Client: The target is a bacterial ATPase, possibly just one domain of it, and the binder is a nanobody.

Target: MEKIYIIGDIHTVSVFRLSGVEGVVSTADNALSKLEEIIVKRDAGIVLMTNDLAADLQARIREINLSMPSPVVIEIPAIDDTGGFRKSAMNYISEALGISL

Starting nanobody: EVQLVESGGGLVQAGGSLRLSCAASGRTFGIGMMGWFRQAPGKERTFVARIIGSGGITYYADSVKGRFTISRDNAKNTVYLQMNSLKPEDTAIYYCAAYQLLEGGRLKYYWGQGTQVTVSS

A model of the two together, with the target as the first chain:
């Protein structure tokens, strides 16, 4: 079975910590390096990446997404607002993947 | 366990159209991505198209973009590939694939057995 990774800021990554999703904290300067480290491991099925970090990586993300079945890089909004109760990590994954949990 | 069953393949003349279907059955909860890959004789399996979840996010290989359309009936866990303006180089076994999201943030990947598409010149 393959893993789900998330690349984002510390706030976004911390939301997913308890879900079994592997968190990778990154800045825009390091985002490409972090993505390539995950690719080399060959255990990623899905890589979630916040829009701000993916902005300059579109050509590479396209290349990855057009390859064989994994990984699939999916852009998500950063989670920078905690108004009200925090959503479970599964809810964020469900919204990113478009499935009902 | 999930089983994927493709249908709709066959023989068609160049310039023609086919519509492939792939139905997921079994424990289908958590299937968030479905797609199509193809394998031409003597070649490796290559990506054709993918559709992700309720957002309708789609990806296409450059060789099929503008000619093929992927769509999904989420209620039926069925994905379709409408193939228009078919060319002899589209001849291949077409495989359906799906990712299932499991508890603990894990993914399980499934393949169908494939359906043959043959495009005659």
């Amino acid at each position: 079975m393959e893993k789900i990774y998330i690349i984002g800021d510390i706030h976004t990554v911390s939301v997913f910590r308890l879900s079994g999703v592997e968190g990778v904290v990154s800045t825009a300067d390091n985002a490409l390096s972090k993505l390539e480290e995950i690719i080399v491991k060959r255990d990623a099925g899905i890589v979630l990446m916040t829009n701000d970090l993916a902005a300059d990586l579109q050509a590479r993300i396209r290349e990855i997404n057009l390859s064989m079945p994994s990984p699939v890089v999916i852009e998500i909004p950063a989670i920078d607002d905690t108004g009200g109760f925090r959503k479970s990590a599964m809810n964020y994954i469900s919204e990113a993947l478009g499935i009902s949990l | 366990e999930v089983q994927l069953v493709e249908s709709g393949g066959g023989l068609v003349q160049a310039g023609g159209s086919l519509r492939l279907s792939c139905a997921a059955s079994g424990r289908t909860f958590g299937i968030g991505m479905m797609g199509w890959f193809r394998q031409a004789p003597g070649k490796e399996r290559t990506f054709v198209a993918r559709i992700i979840g309720s957002g309708g996010i789609t990806y296409y290989a450059d060789s099929v973009k503008g000619r093929f359309t992927i769509s999904r009936d989420n209620a039926k866990n069925t994905v379709y590939l409408q193939m228009n303006s078919l060319k002899p180089e589209d001849t291949a076994i077409y495989y359906c694939a799906a990712y299932q999201l499991l508890e603990g943030g894990r993914l399980k990947y499934y393949w169908g057995q494939g359906t043959q598409v043959t495009v005659s010149s």

Where does it sit?

Consultant: On a site combining hydrophobic helix and strand residues with polar loops and the target's N-terminus. All structures and outcomes here are computed rather than measured. Numbering runs sequentially along each chain, without an antibody scheme.

Client: What do F29→Y in CDR1 and I52→L in CDR2 do together?

Consultant: Computed binding holds level. Y29 keeps target L101 but loses S100, while L52 keeps target I74 but loses L97. That packing seems dispensable, and neither replacement is kept.

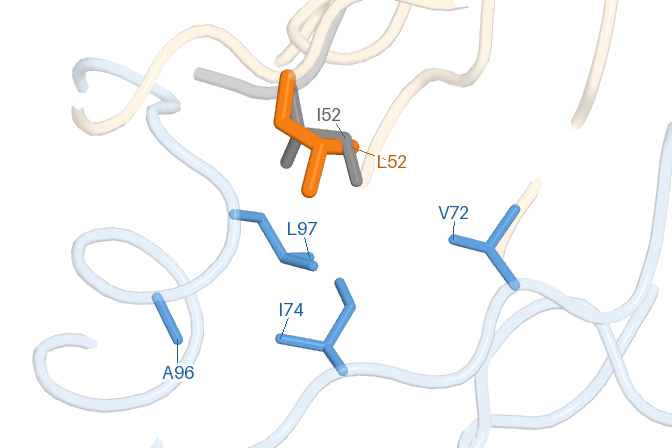
I52→L near target V72, I74, A96 and L97, with the old side chain gray, the new one orange and target residues blue. In every panel, a dashed line is a polar contact in that particular model; the description keeps to bonds found in a majority of the models.

Client: And G105→L in CDR3?

Consultant: It ranks about the same and is set aside. Glycine only grazes the target, whereas leucine rests against its S19, M90 and I93. Binder I52 loses target I74, however, which may offset the gain.

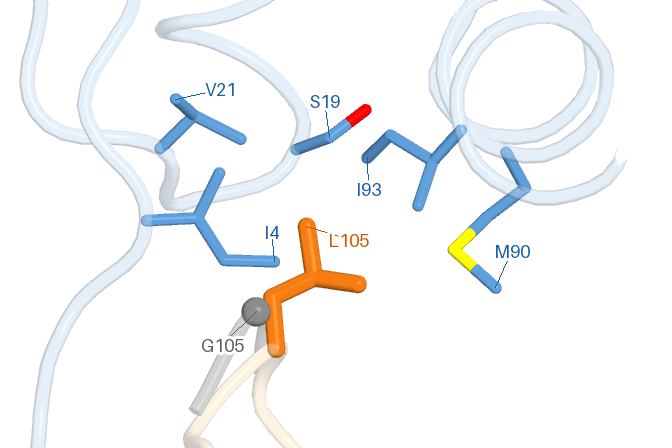
G105→L with target S19, V21, M90 and I93.

Client: What about G53→L in CDR2?

Consultant: That design ranks lower, with no reliable pose. The glycine's backbone hydrogen-bonds to that of target L97, and such a close approach may leave no room for leucine.

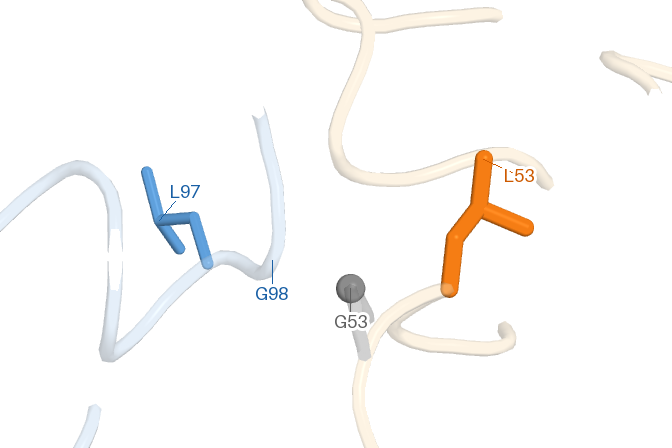
G53→L beside target L97 and G98.

Client: How does R106→D in CDR3 fare?

Consultant: Computed binding goes down, and the placement becomes uncertain. Arginine sits near the like charge of target K3, so an acid might seem suitable. But it also packs against K3, which short aspartate may be unable to do.

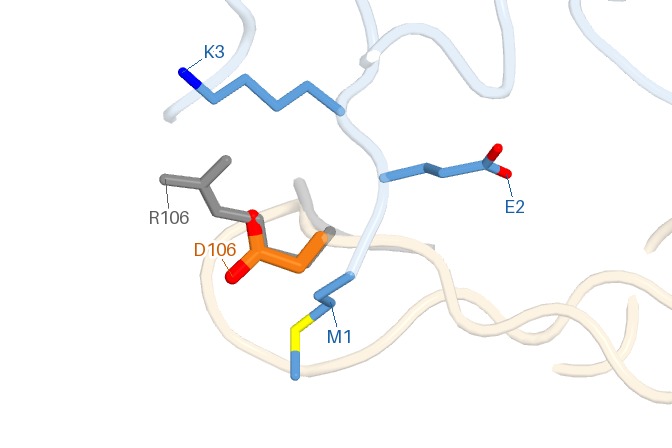
R106→D near target M1, E2 and K3.

Client: And its neighbor, L107→G?

Consultant: The ranking hardly moves, so the starting design stays. Packing against target I4, G45 and I46 disappears, but the backbone hydrogen bond to target E2 survives. New contacts from binder Y99 and Y109 may compensate.

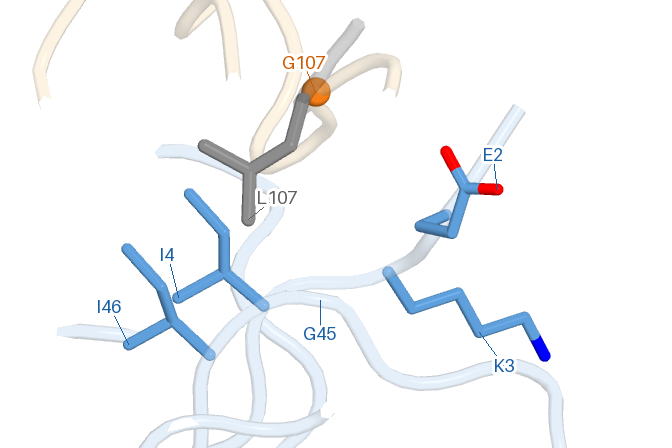
L107→G with target E2, I4, G45 and I46.

Client: What happens with I31→Y in CDR1?

Consultant: It is inferior by the score. Isoleucine just brushes target I99 and tyrosine just brushes G98, so the contacts don't explain the drop.

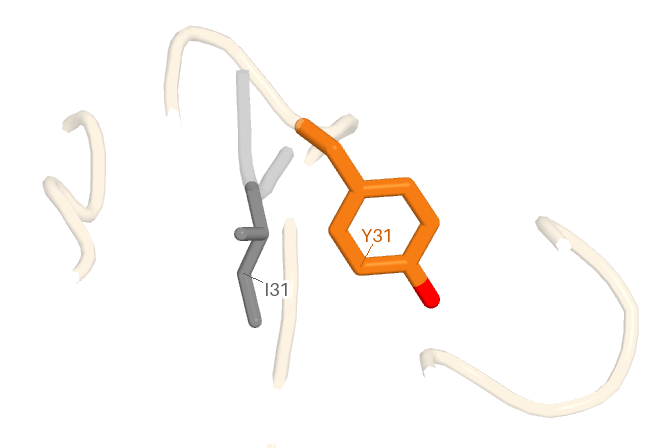
I31→Y, with no target residue close enough to draw.

Client: And R50→L in CDR2?

Consultant: Computed binding goes down sharply, and no trustworthy pose emerges. Arginine hydrogen-bonds to the backbone of target N65 and P69 and lies against V72. Leucine's side chain cannot make those bonds, which probably anchor the nanobody.

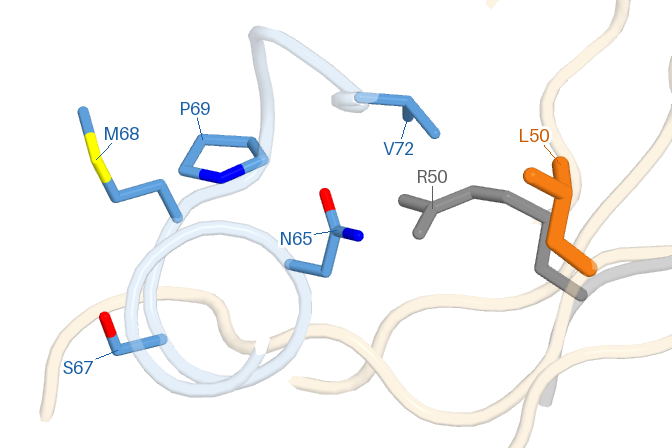
R50→L with target N65, P69 and V72.

Client: How about Y99→K in CDR3?

Consultant: It ranks higher and becomes the best design so far. Tyrosine hydrogen-bonds to target E2 and packs against G45. Lysine forms a salt bridge with E2 and hydrogen-bonds to target S70 and the P69 backbone. Its flexible, positive tip seems well matched to this cluster of oxygens, though binder R50 gives up its own bond to P69.

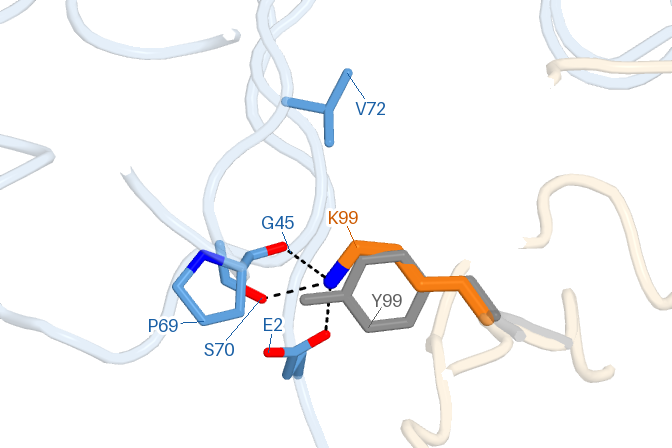
Y99→K with target E2, G45, P69 and S70.

Client: What about adding M33→I in CDR1 and L102→V in CDR3?

Consultant: Computed binding goes up, and both carry forward. I33 keeps methionine's contacts with target I46 and V72 and adds L97, while V102 largely withdraws from target M1. Binder K108 now touches M1, and binder R106 bonds to the backbone of target G20. A branched side chain may suit that hydrophobic patch, but neither replacement can be credited alone.

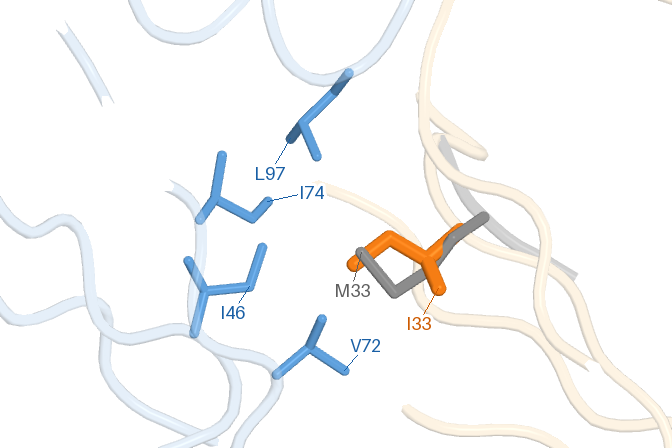
M33→I among target I46, V72, I74 and L97.

Client: And I33→R?

Consultant: That ranks far lower, without a dependable pose. Isoleucine sits against target I46, V72 and L97, where burying a long, charged side chain is probably costly.

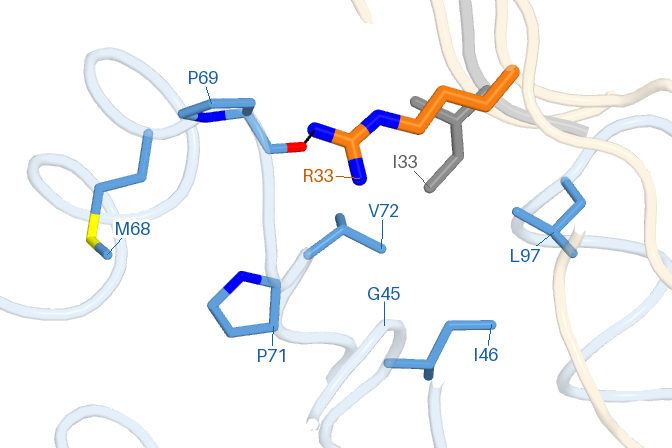
I33→R with target I46, V72 and L97.

Client: What does G105→Y do?

Consultant: It is superior by the score, making this the best design so far. Where glycine scarcely reaches the target, tyrosine lies against its S19, V21, M90 and I93, though binder I33 loses target I46. The broad ring may cover this mostly hydrophobic surface better than leucine, although leucine's neutral result comes from a different background.

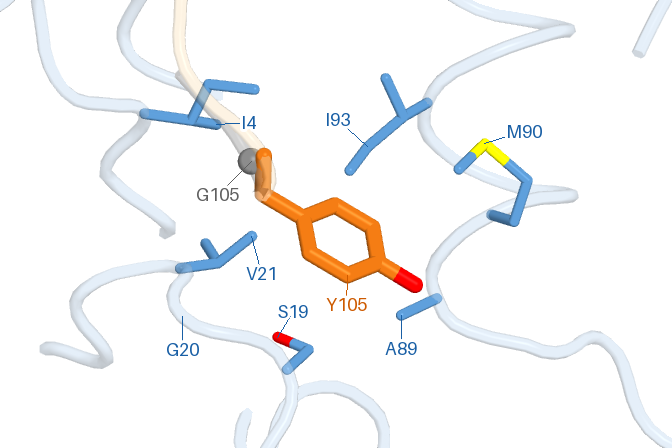
G105→Y with target S19, V21, M90 and I93.

Client: And K99→M?

Consultant: Computed binding goes down steeply. Methionine has a similar shape but no charge, and it holds no stable contact in place of the bonds to target E2, P69 and S70. The pose shifts, and framework F37 and F47 lose packing. This suggests that position 99 needs a polar tip, which both tyrosine and lysine offer.

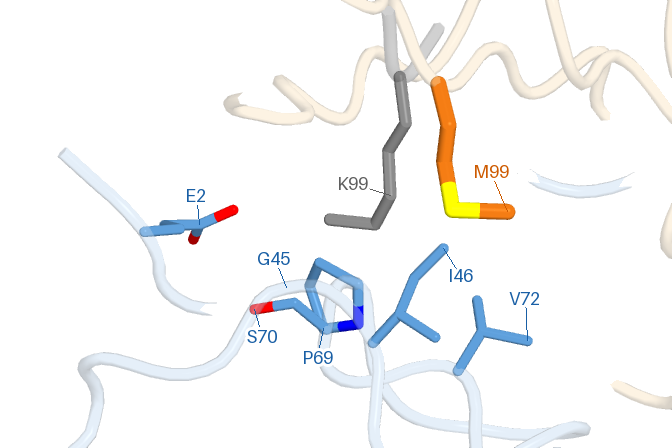
K99→M with target E2, P69, S70 and V72.

Client: How does G104→H in CDR3 compare?

Consultant: It ties with the best design so far and is not adopted. Glycine skims target S19 and G20, and histidine skims only G20, so the added ring finds little to hold.

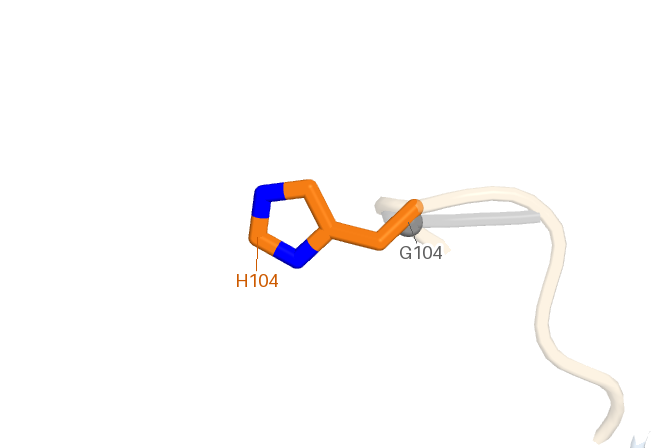
G104→H, with no target residue near enough to show.

Client: What about R50→E?

Consultant: The design is inferior by the score. Glutamate makes a salt bridge with target R62 and a hydrogen bond to N65, but in a shifted pose. Arginine's hold on target M68 and V72 is gone, and framework F37 leaves target M68 and P69. The new charge pair apparently cannot make up for that.

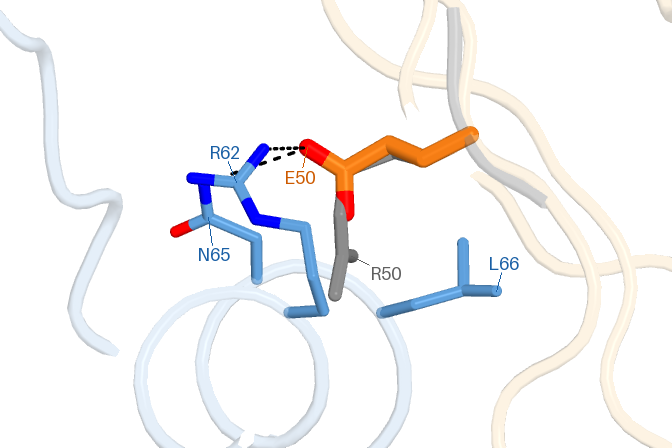
R50→E near target R62, N65 and L66, with the old binder laid onto the new pose.

Client: And Y105→F?

Consultant: The two are about equal by the score, so tyrosine stays. Phenylalanine covers the same target residues plus A89, suggesting that the ring matters more than the hydroxyl.

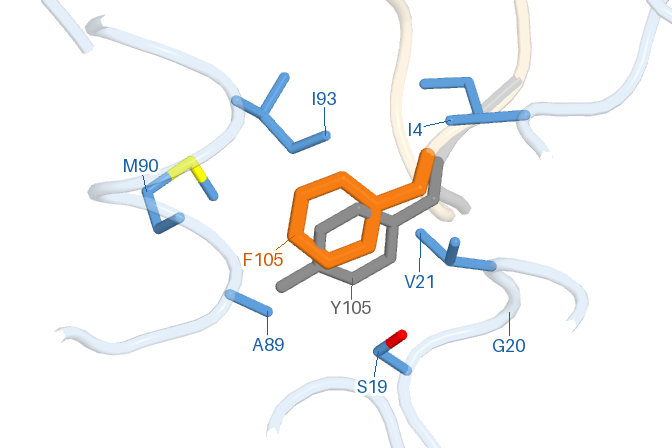
Y105→F with target S19, V21, A89, M90 and I93.

Client: What about Y105→N with R106→Y?

Consultant: The pair ranks lower. N105 bonds to the backbone of target S19 and keeps V21, but gives up M90 and I93. Y106 still packs against target M1 and K3 but lacks arginine's bond to the G20 backbone. Either loss could be responsible.

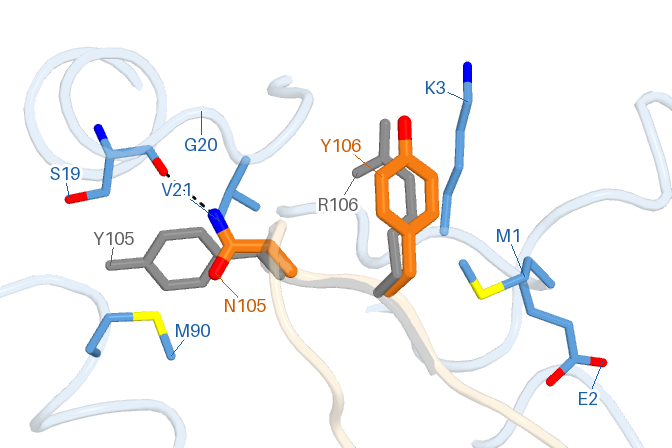
Y105→N and R106→Y with target M1, K3, S19, G20, V21 and M90.

Client: And F29→S with I57→T in CDR2?

Consultant: Computed binding is essentially unchanged, and neither is kept. F29 by now only grazes target S100 and L101, and serine makes no lasting contact. Neither residue at binder position 57 engages the target steadily, so there seems little to lose.

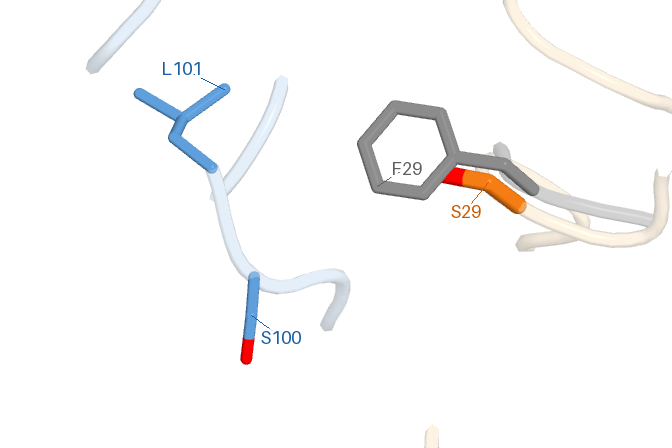
F29→S near target S100 and L101.

Client: How about F29→I with Y59→S in CDR2?

Consultant: Their ranking matches the best design so far, which stands. I29 has no persistent contact, and S59 trades tyrosine's packing on target N65 and L66 for a faint touch of L66. A new backbone bond between binder S54 and target G98 may balance that.

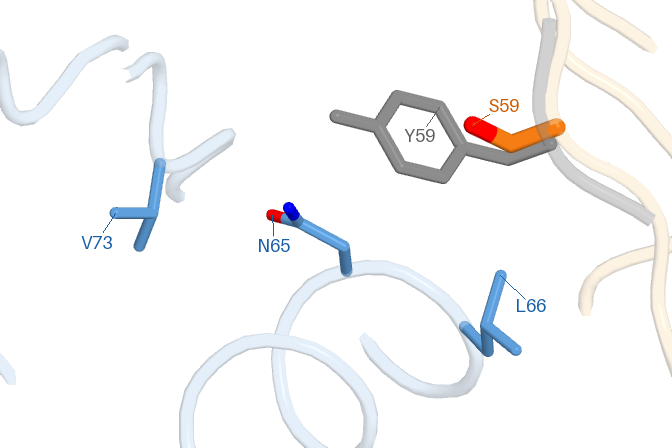
Y59→S with target N65, L66 and V73.

Client: And I52→V?

Consultant: It ranks no differently to speak of, so isoleucine remains. The shorter valine only brushes target I74, which isoleucine packs against, and A96. Binder I33 regains target I46, perhaps compensating.

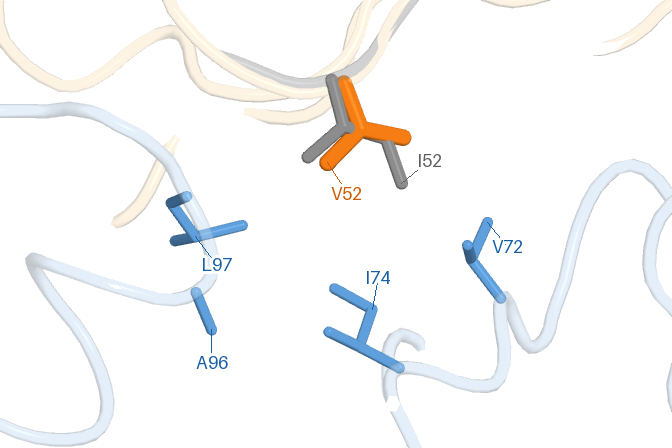
I52→V near target V72, I74, A96 and L97.

Client: Which design is best overall?

Consultant: The one carrying M33→I, Y99→K, L102→V and G105→Y. It ranks far higher than the start, and its interface is predicted with confidence.

Its sequence: EVQLVESGGGLVQAGGSLRLSCAASGRTFGIGIMGWFRQAPGKERTFVARIIGSGGITYYADSVKGRFTISRDNAKNTVYLQMNSLKPEDTAIYYCAAKQLVEGYRLKYYWGQGTQVTVSS

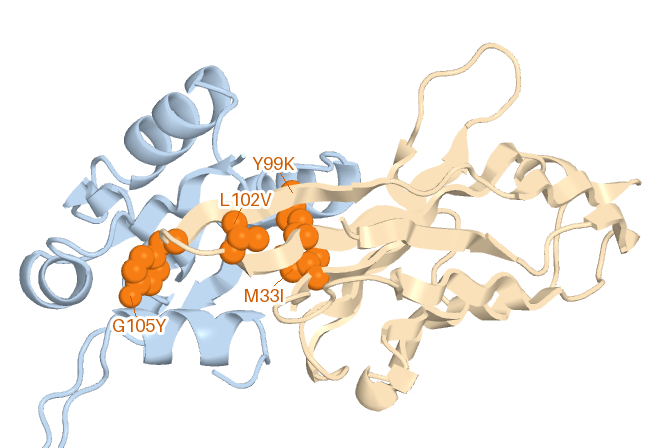
The whole final complex, with the target pale blue, the binder pale orange and side chains that differ from the start as orange spheres.

Client: So what does this target want from a binder?

Consultant: The predictions favor polar anchors flanked by hydrophobic packing. The anchors are binder R50, reaching the backbone of target N65 and M68, and binder K99, engaging target E2, P69 and S70. Binder position 33 suits a hydrophobic side chain such as isoleucine against target V72 and L97, and position 105 suits an aromatic ring over target V21, M90 and I93. Framework F37, F47 and W111 rest along target L66 to P69, though their importance is untested.

The predictions also favor keeping binder G53 and R106, while positions 29, 52, 57, 59, 104 and 107 tolerate the replacements tried. They argue against leucine or glutamate at 50, a nonpolar tip at 99, arginine at 33, bulk at 53, tyrosine at 31 and aspartate at 106.